# A helical minibinder on the loops of a DUF488 protein

The starting design is a 74-residue helical minibinder that rests its third and fourth helices against surface loops of the target, a DUF488 domain-containing protein from Enterobacterales.

Target: MKTSCFSLYKGDGRISIARYAPRNTPAGYRIYNKLAPGSWFNSVSEAKYNELFRNEILAPLDPRRTWDELHAMTGGYEPVLLCWEKPGEFCHRHLVASWFEQELGVTVSEYDPKATPQQALF

Starting design: SIDARGMSLRQIAELPYDDFMEGLRQYMAAQGQQQQEELSDDEFLGQAIAAMDEEEAALVYNAFMRAAREKRQQ

On binder helix 3, Asp42 forms a salt bridge with target Arg19 and a hydrogen bond with target Tyr20, while the backbone from Ile49 to Met52 bonds to target Arg23. Helix 4 runs from the target's Lys10 and Arg14, across Trp84 and Phe41, to Asn42 and Ser43. All structures and binding effects here are computed rather than measured, so they may be mistaken.

## Helices 3 and 4 across the target loops

The first mutant combines A50E, A57V, A68G and R72P, and predicted affinity falls sharply. The complex cannot be modelled reliably, so there are no new contacts to read. Binder Ala57 normally sits against target Pro22 and Trp84, and Arg72 bonds to the backbone of target Asn42. Glycine and proline may also destabilize helix 4.

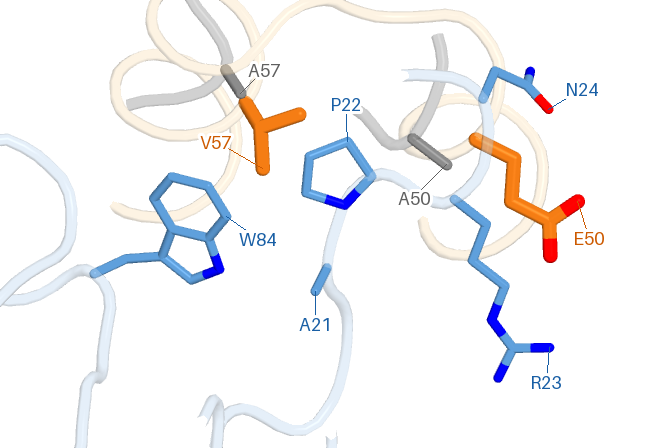
A50E and A57V near target Pro22, Arg23 and Trp84, with old side chains gray, new ones orange and target residues blue. Only one of the repeated predictions is pictured each time, with dashes for its possible hydrogen bonds; a bond that most other predictions lack is treated as absent in the text.

With I49L, M52Y, Y61L and F64S, predicted affinity again falls steeply, and the binder's placement is uncertain. Its Tyr61 and Phe64 both lie against target Phe41, with Tyr61 also covering Trp84. Removing both rings plausibly strips away hydrophobic packing, though no change is isolated.

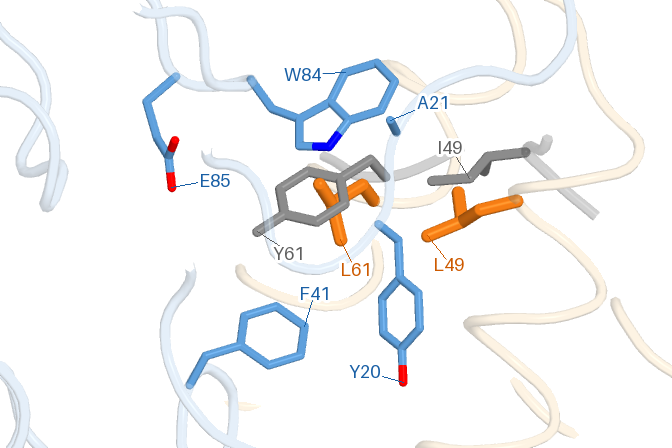
I49L and Y61L near target Tyr20, Phe41 and Trp84.

M65L leaves predicted affinity about the same. Methionine on helix 4 rests against target Phe41 and Asn42, which the shorter leucine only grazes. Meanwhile, binder Leu45 and Tyr61 reach target Tyr20, and Tyr61 bonds to target Glu85, perhaps offsetting the loss. Met65 stays.

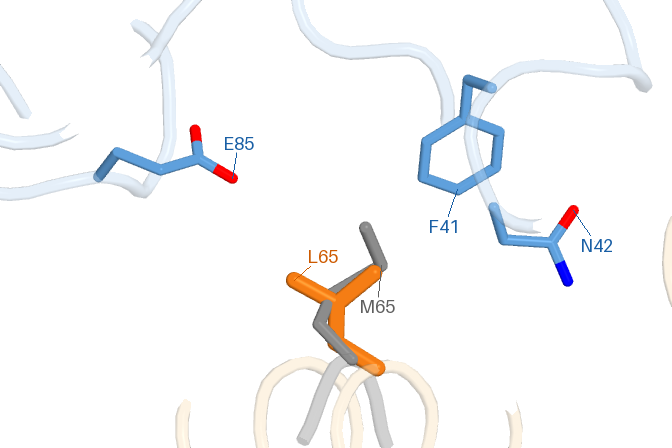
M65L beside target Phe41, Asn42 and Glu85.

Next come D42S, E43D, Y61F and R72Y, and predicted affinity falls a long way. Binder Ser42 makes neither the salt bridge to target Arg19 nor the hydrogen bond to Tyr20, and Tyr72 gives up the bond to the target's Asn42 backbone. Phe61 keeps its ring contacts, so the missing polar links are likelier causes.

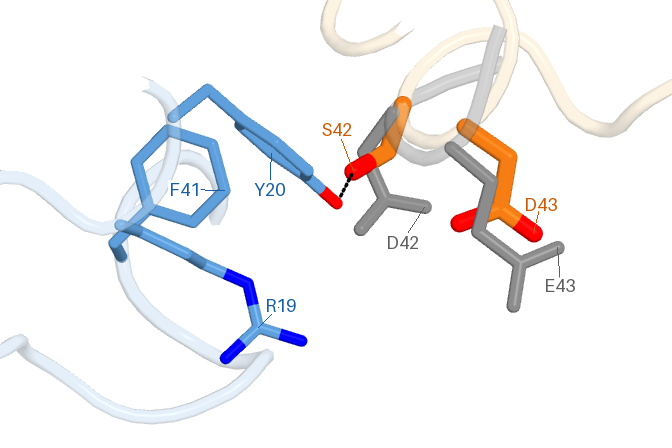
D42S and E43D near target Arg19, Tyr20 and Phe41.

## Around target Tyr20

L45M, on helix 3, makes predicted affinity rise sharply. Leucine has no steady target contact, whereas the longer, flexible methionine settles against target Tyr20, a pairing that suits sulfur and an aromatic ring. Binder Tyr61 also gains Tyr20 and a hydrogen bond to target Glu85, but that happens with M65L too, so methionine's own fit is the likelier explanation. This becomes the best design so far, and subsequent mutants build on it.

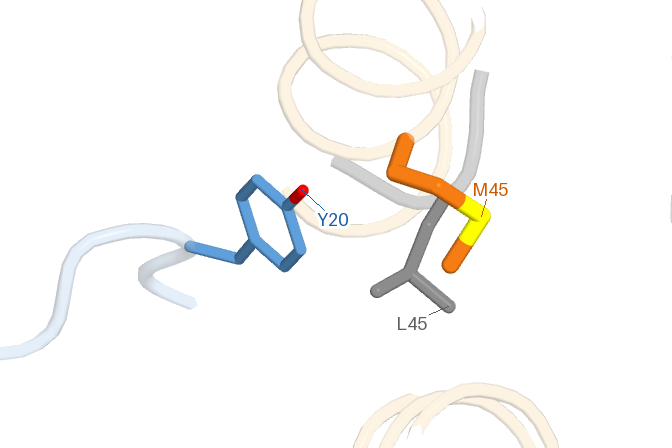
L45M beside target Tyr20.

When I49Y, A50Q, A57G and F64D are added, predicted affinity falls heavily. Binder Tyr49 reaches target Trp84, but Gly57 largely withdraws from it, and Gln50 trades the backbone bond with target Arg23 for bonds to Ala21 and Pro22. Asp64 bonds to target Asn42, yet both it and Tyr61 lose Tyr20. The new polar contacts may be poor compensation for lost packing.

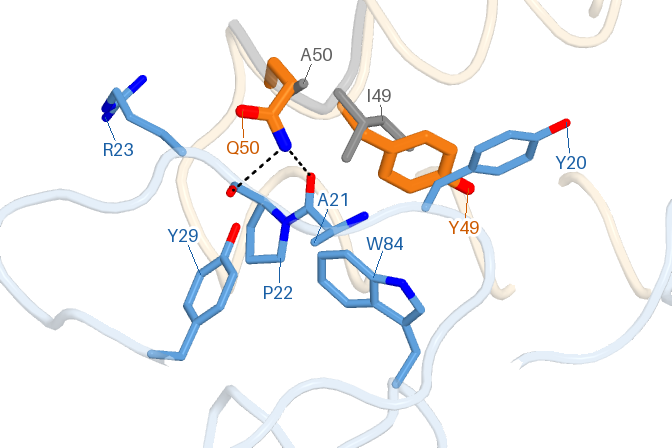
I49Y and A50Q near target Tyr20, Ala21, Pro22, Arg23 and Trp84.

The single change M45Q brings a large fall in predicted affinity. Glutamine still lies against target Tyr20 and even adds a hydrogen bond, while binder Ala58 loses target Trp84 and Phe64 loses target Asn42. Burying an amide costs its interactions with water, so the position seems to need nonpolar character as well as reach.

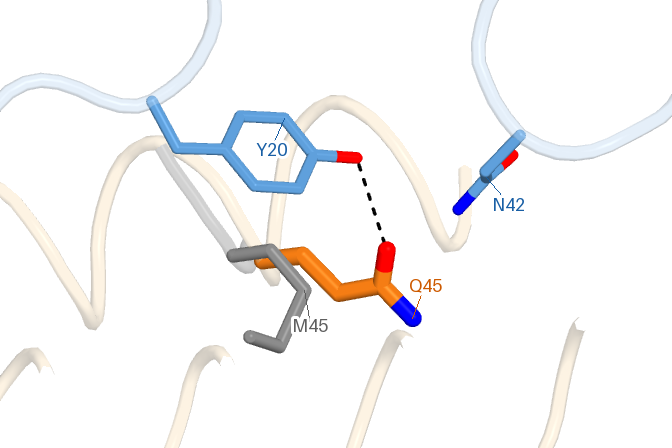
M45Q near target Tyr20 and Asn42.

Predicted affinity holds steady with A29E. The position is on binder helix 2, where neither residue makes lasting contact with the target, and the change is not kept.

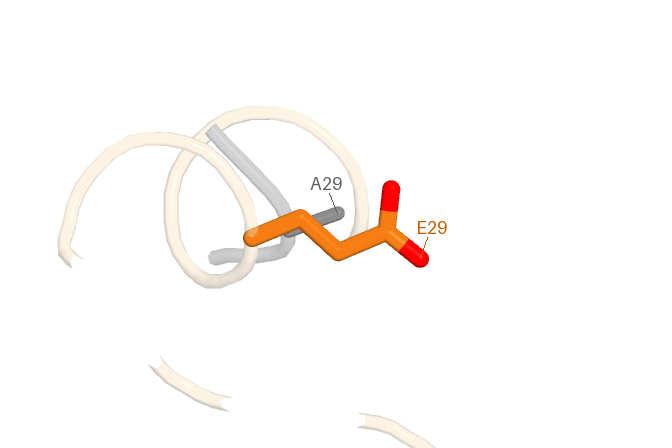
A29E, with no target residue close enough to draw.

## The charged edges and the Arg23 loop

For D42K, E54V, M65F and R72K together, predicted affinity falls far below the best design so far. Binder Lys42 finds hydrogen bonds to target Ser39 and Asn42, but replaces Arg19's acidic partner with a like charge. Val54 exchanges salt bridges with target Lys10 and Arg14 for contact with Phe6. Phe65 keeps methionine's partners, while Lys72 loses its backbone bond. Charge reversal is a reasonable suspect, though unproven.

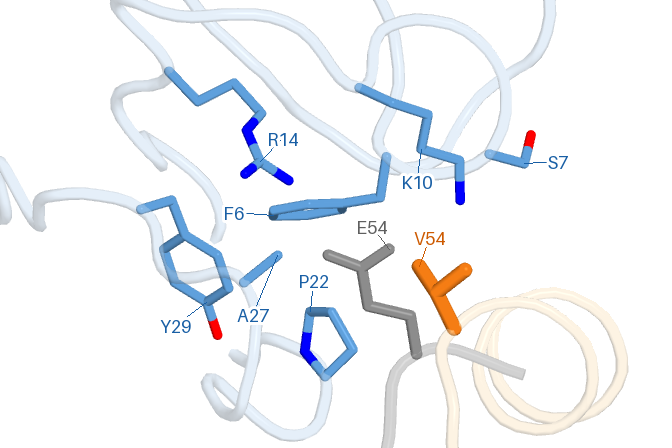
E54V near target Phe6, Lys10, Arg14 and Pro22.

A mutant carrying D42L, I49A, D53E and A68G also sees predicted affinity fall sharply, without a dependable model of the complex. Leucine cannot replace the binder's salt bridge to target Arg19, and alanine offers target Tyr20 less surface than isoleucine. Binder Asp53 and Ala68 have only glancing contacts to lose.

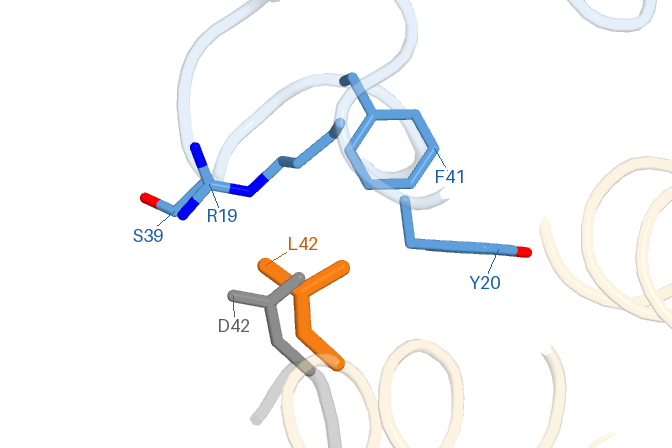
D42L near target Arg19, Tyr20 and Ser39.

A50G, E54R, A58V and Y61L make predicted affinity fall steeply, and the binding arrangement is unresolved. Binder Arg54 would face the positive target Lys10 and Arg14, Val58 might crowd target Trp84, and Leu61 lacks tyrosine's ring and hydroxyl. Any of these could contribute.

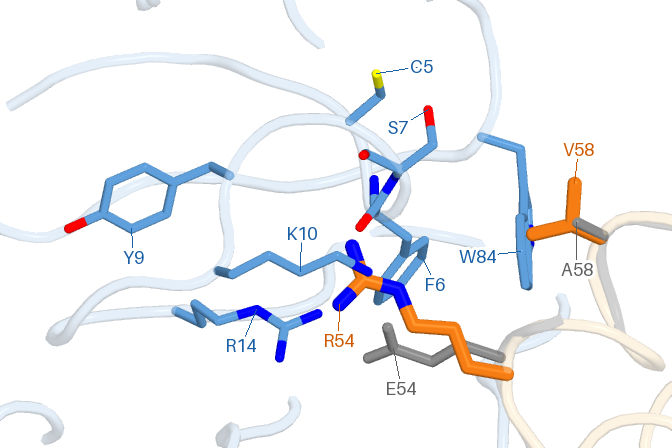
E54R and A58V laid onto the earlier design's pose, near target Lys10, Arg14 and Trp84.

With I49W, A50S, A51D and A57I, the fall in predicted affinity is large, and again no trustworthy placement emerges. Binder Ala50 and Ala51 hold target Arg23 through their backbone, which requires a close approach. Extra bulk at binder positions 49 and 57 may obstruct that.

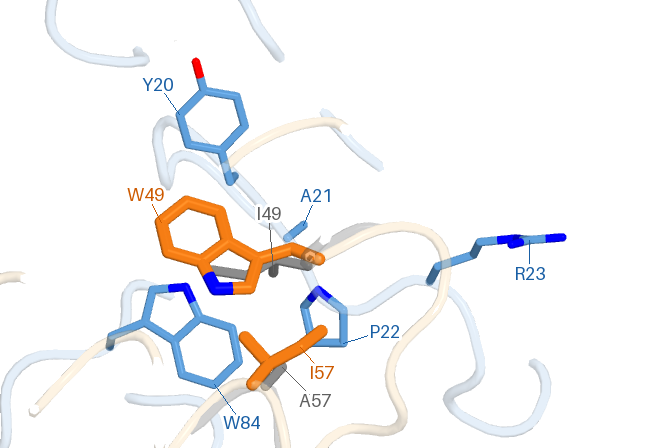
I49W and A57I near target Tyr20, Pro22, Arg23 and Trp84.

## Helix 4 and the outlying positions

A57G alone leaves predicted affinity essentially unchanged. Without its methyl group, the position loses target Pro22 and scarcely meets Trp84, but binder Ile49 picks up Trp84 and Glu54 picks up target Phe6. Glycine is therefore unlikely to explain, by itself, the earlier fall in which it features. Ala57 stays in the best design so far.

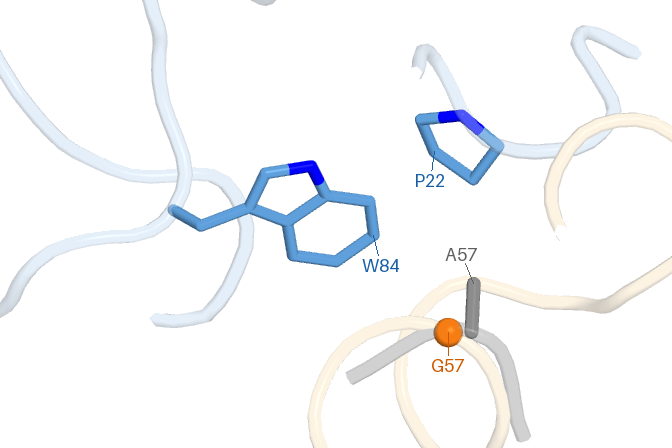
A57G beside target Pro22 and Trp84.

E37Q makes no appreciable difference to predicted affinity and is set aside. It removes a charge from a binder loop position that has no steady target contact before or after.

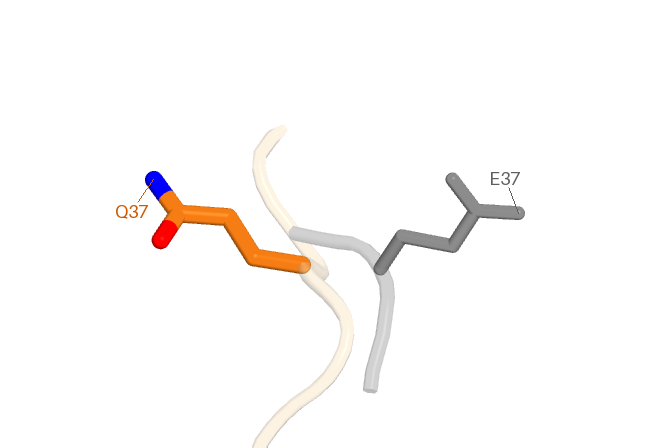
E37Q, with no target residue close enough to draw.

With Y61P, predicted affinity falls drastically, and the complex has no reliable model. Binder Tyr61 spans target Tyr20, Phe41 and Trp84 and bonds to Glu85. Proline removes that side chain and probably distorts helix 4, so packing and folding effects cannot be separated.

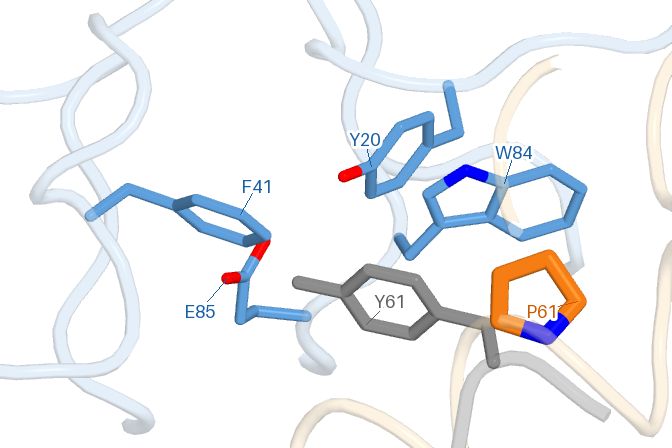
Y61P among target Tyr20, Phe41, Trp84 and Glu85.

Predicted affinity stays level with F64L. Leucine keeps contact with target Tyr20 and gives up Asn42, which binder Ala68 now meets. A nonpolar side chain seems sufficient here, although Phe64 is retained. Binder Glu54 also loses its salt bridge to target Arg14 with no evident net cost.

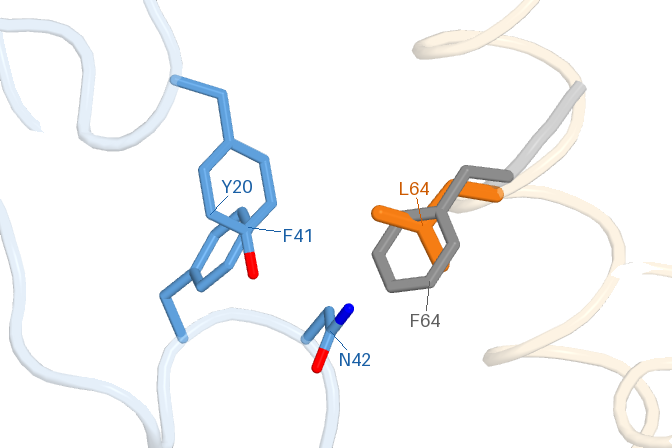
F64L near target Tyr20, Phe41 and Asn42.

Combining A50Y, Y61H, F64H and R72F makes predicted affinity fall sharply. Binder His61 still meets target Phe41 and Trp84 and bonds to Glu85, and His64 bonds to target Asn42, but neither reaches Tyr20. Tyr50 leans against target Arg23 while Met52 loses its backbone bond there, and Phe72 swaps a hydrogen bond for surface contact. Less cover for Tyr20 is one plausible cause.

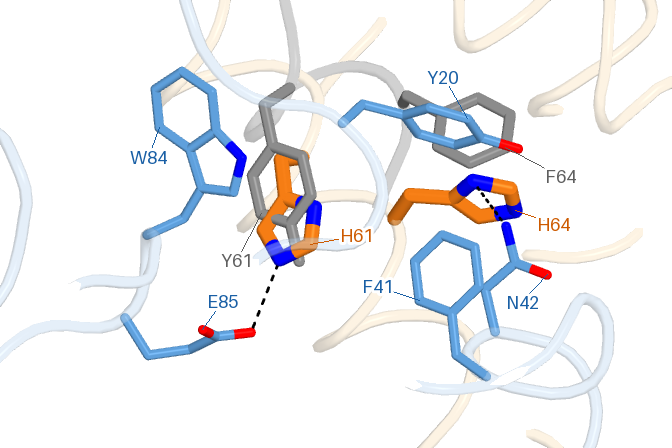
Y61H and F64H near target Tyr20, Phe41, Asn42, Trp84 and Glu85.

## Between target Tyr20 and Phe6

Q36V, G46Q, E54V and A57G go in together, and predicted affinity rises. Binder Gln46 rests against target Tyr20, which glycine hardly reaches, and may also steady helix 3. Val54 gives up the salt bridges to target Lys10 and Arg14 and lies against Phe6, while Ala50 gains a backbone bond to target Ala21. Val36 has no steady contact, and Gly57 only brushes target Trp84.

Since A57G is neutral alone, positions 46 and 54 are plausible contributors, but neither is isolated. All four changes carry forward into the new best design so far.

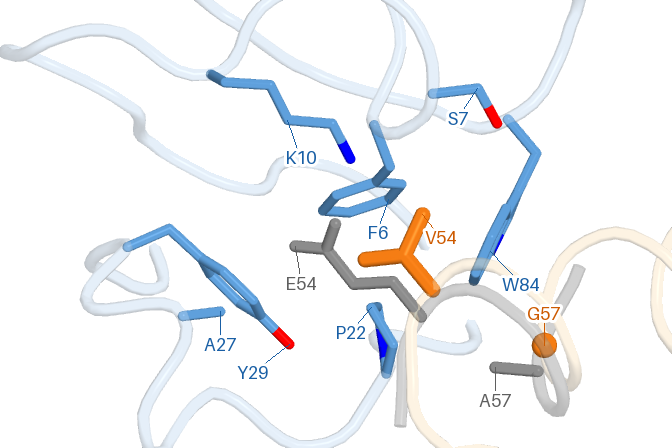
E54V and A57G near target Phe6, Lys10, Pro22 and Trp84.

Q46V leaves predicted affinity much as it is. Valine meets target Tyr20 just as glutamine does, suggesting that the amide is not required. Gln46 is kept.

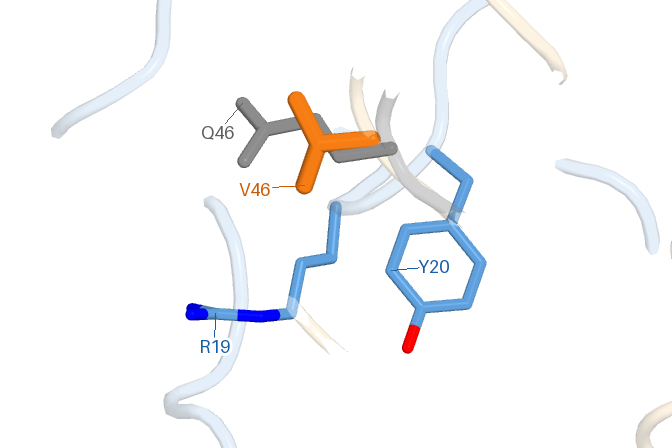
Q46V near target Arg19 and Tyr20.

## What this target wants

The best design overall carries Q36V, L45M, G46Q, E54V and A57G. Its modelled interface is confident, and its predicted affinity is far above the starting design's.

Final design: SIDARGMSLRQIAELPYDDFMEGLRQYMAAQGQQQVEELSDDEFMQQAIAAMDVEEGALVYNAFMRAAREKRQQ

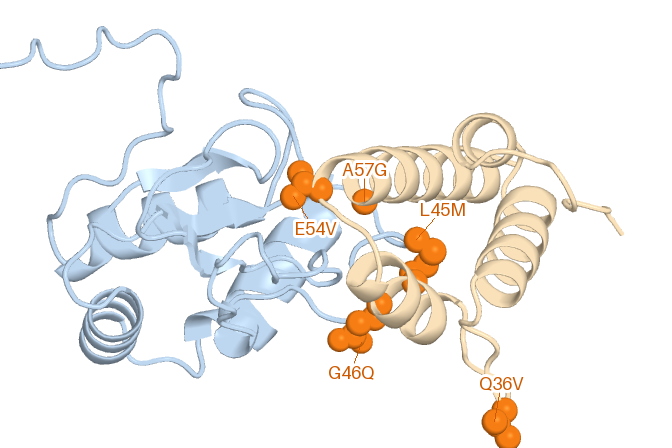
The final complex, with the target pale blue, the binder pale orange and side chains that differ from the start as orange spheres.

The predictions favor close packing around target Tyr20 from binder positions 45, 46, 49, 61 and 64. The clearest preference is at 45, where flexible, nonpolar methionine far outperforms both leucine and glutamine. Position 46 accepts glutamine or valine, and 64 accepts phenylalanine or leucine. Tyrosine suits 61, bridging the target's aromatic residues and bonding to Glu85.

They also favor keeping binder Asp42 opposite target Arg19, Ile49 beside Tyr20, the backbone of residues 50 to 52 against Arg23, small residues at 57 and 58 near Trp84, and Arg72 by the target's Asn42 backbone. Most of that evidence comes from grouped changes and is less certain. Position 54 can trade its salt bridges for nonpolar contact with target Phe6, and 65 takes methionine or leucine.

The predictions argue against proline within helix 4 and, more tentatively, against positive charges facing the target's basic residues or added bulk beside its Pro22 and Trp84. Above all, they discourage giving up nonpolar packing around target Tyr20 just to gain a hydrogen bond.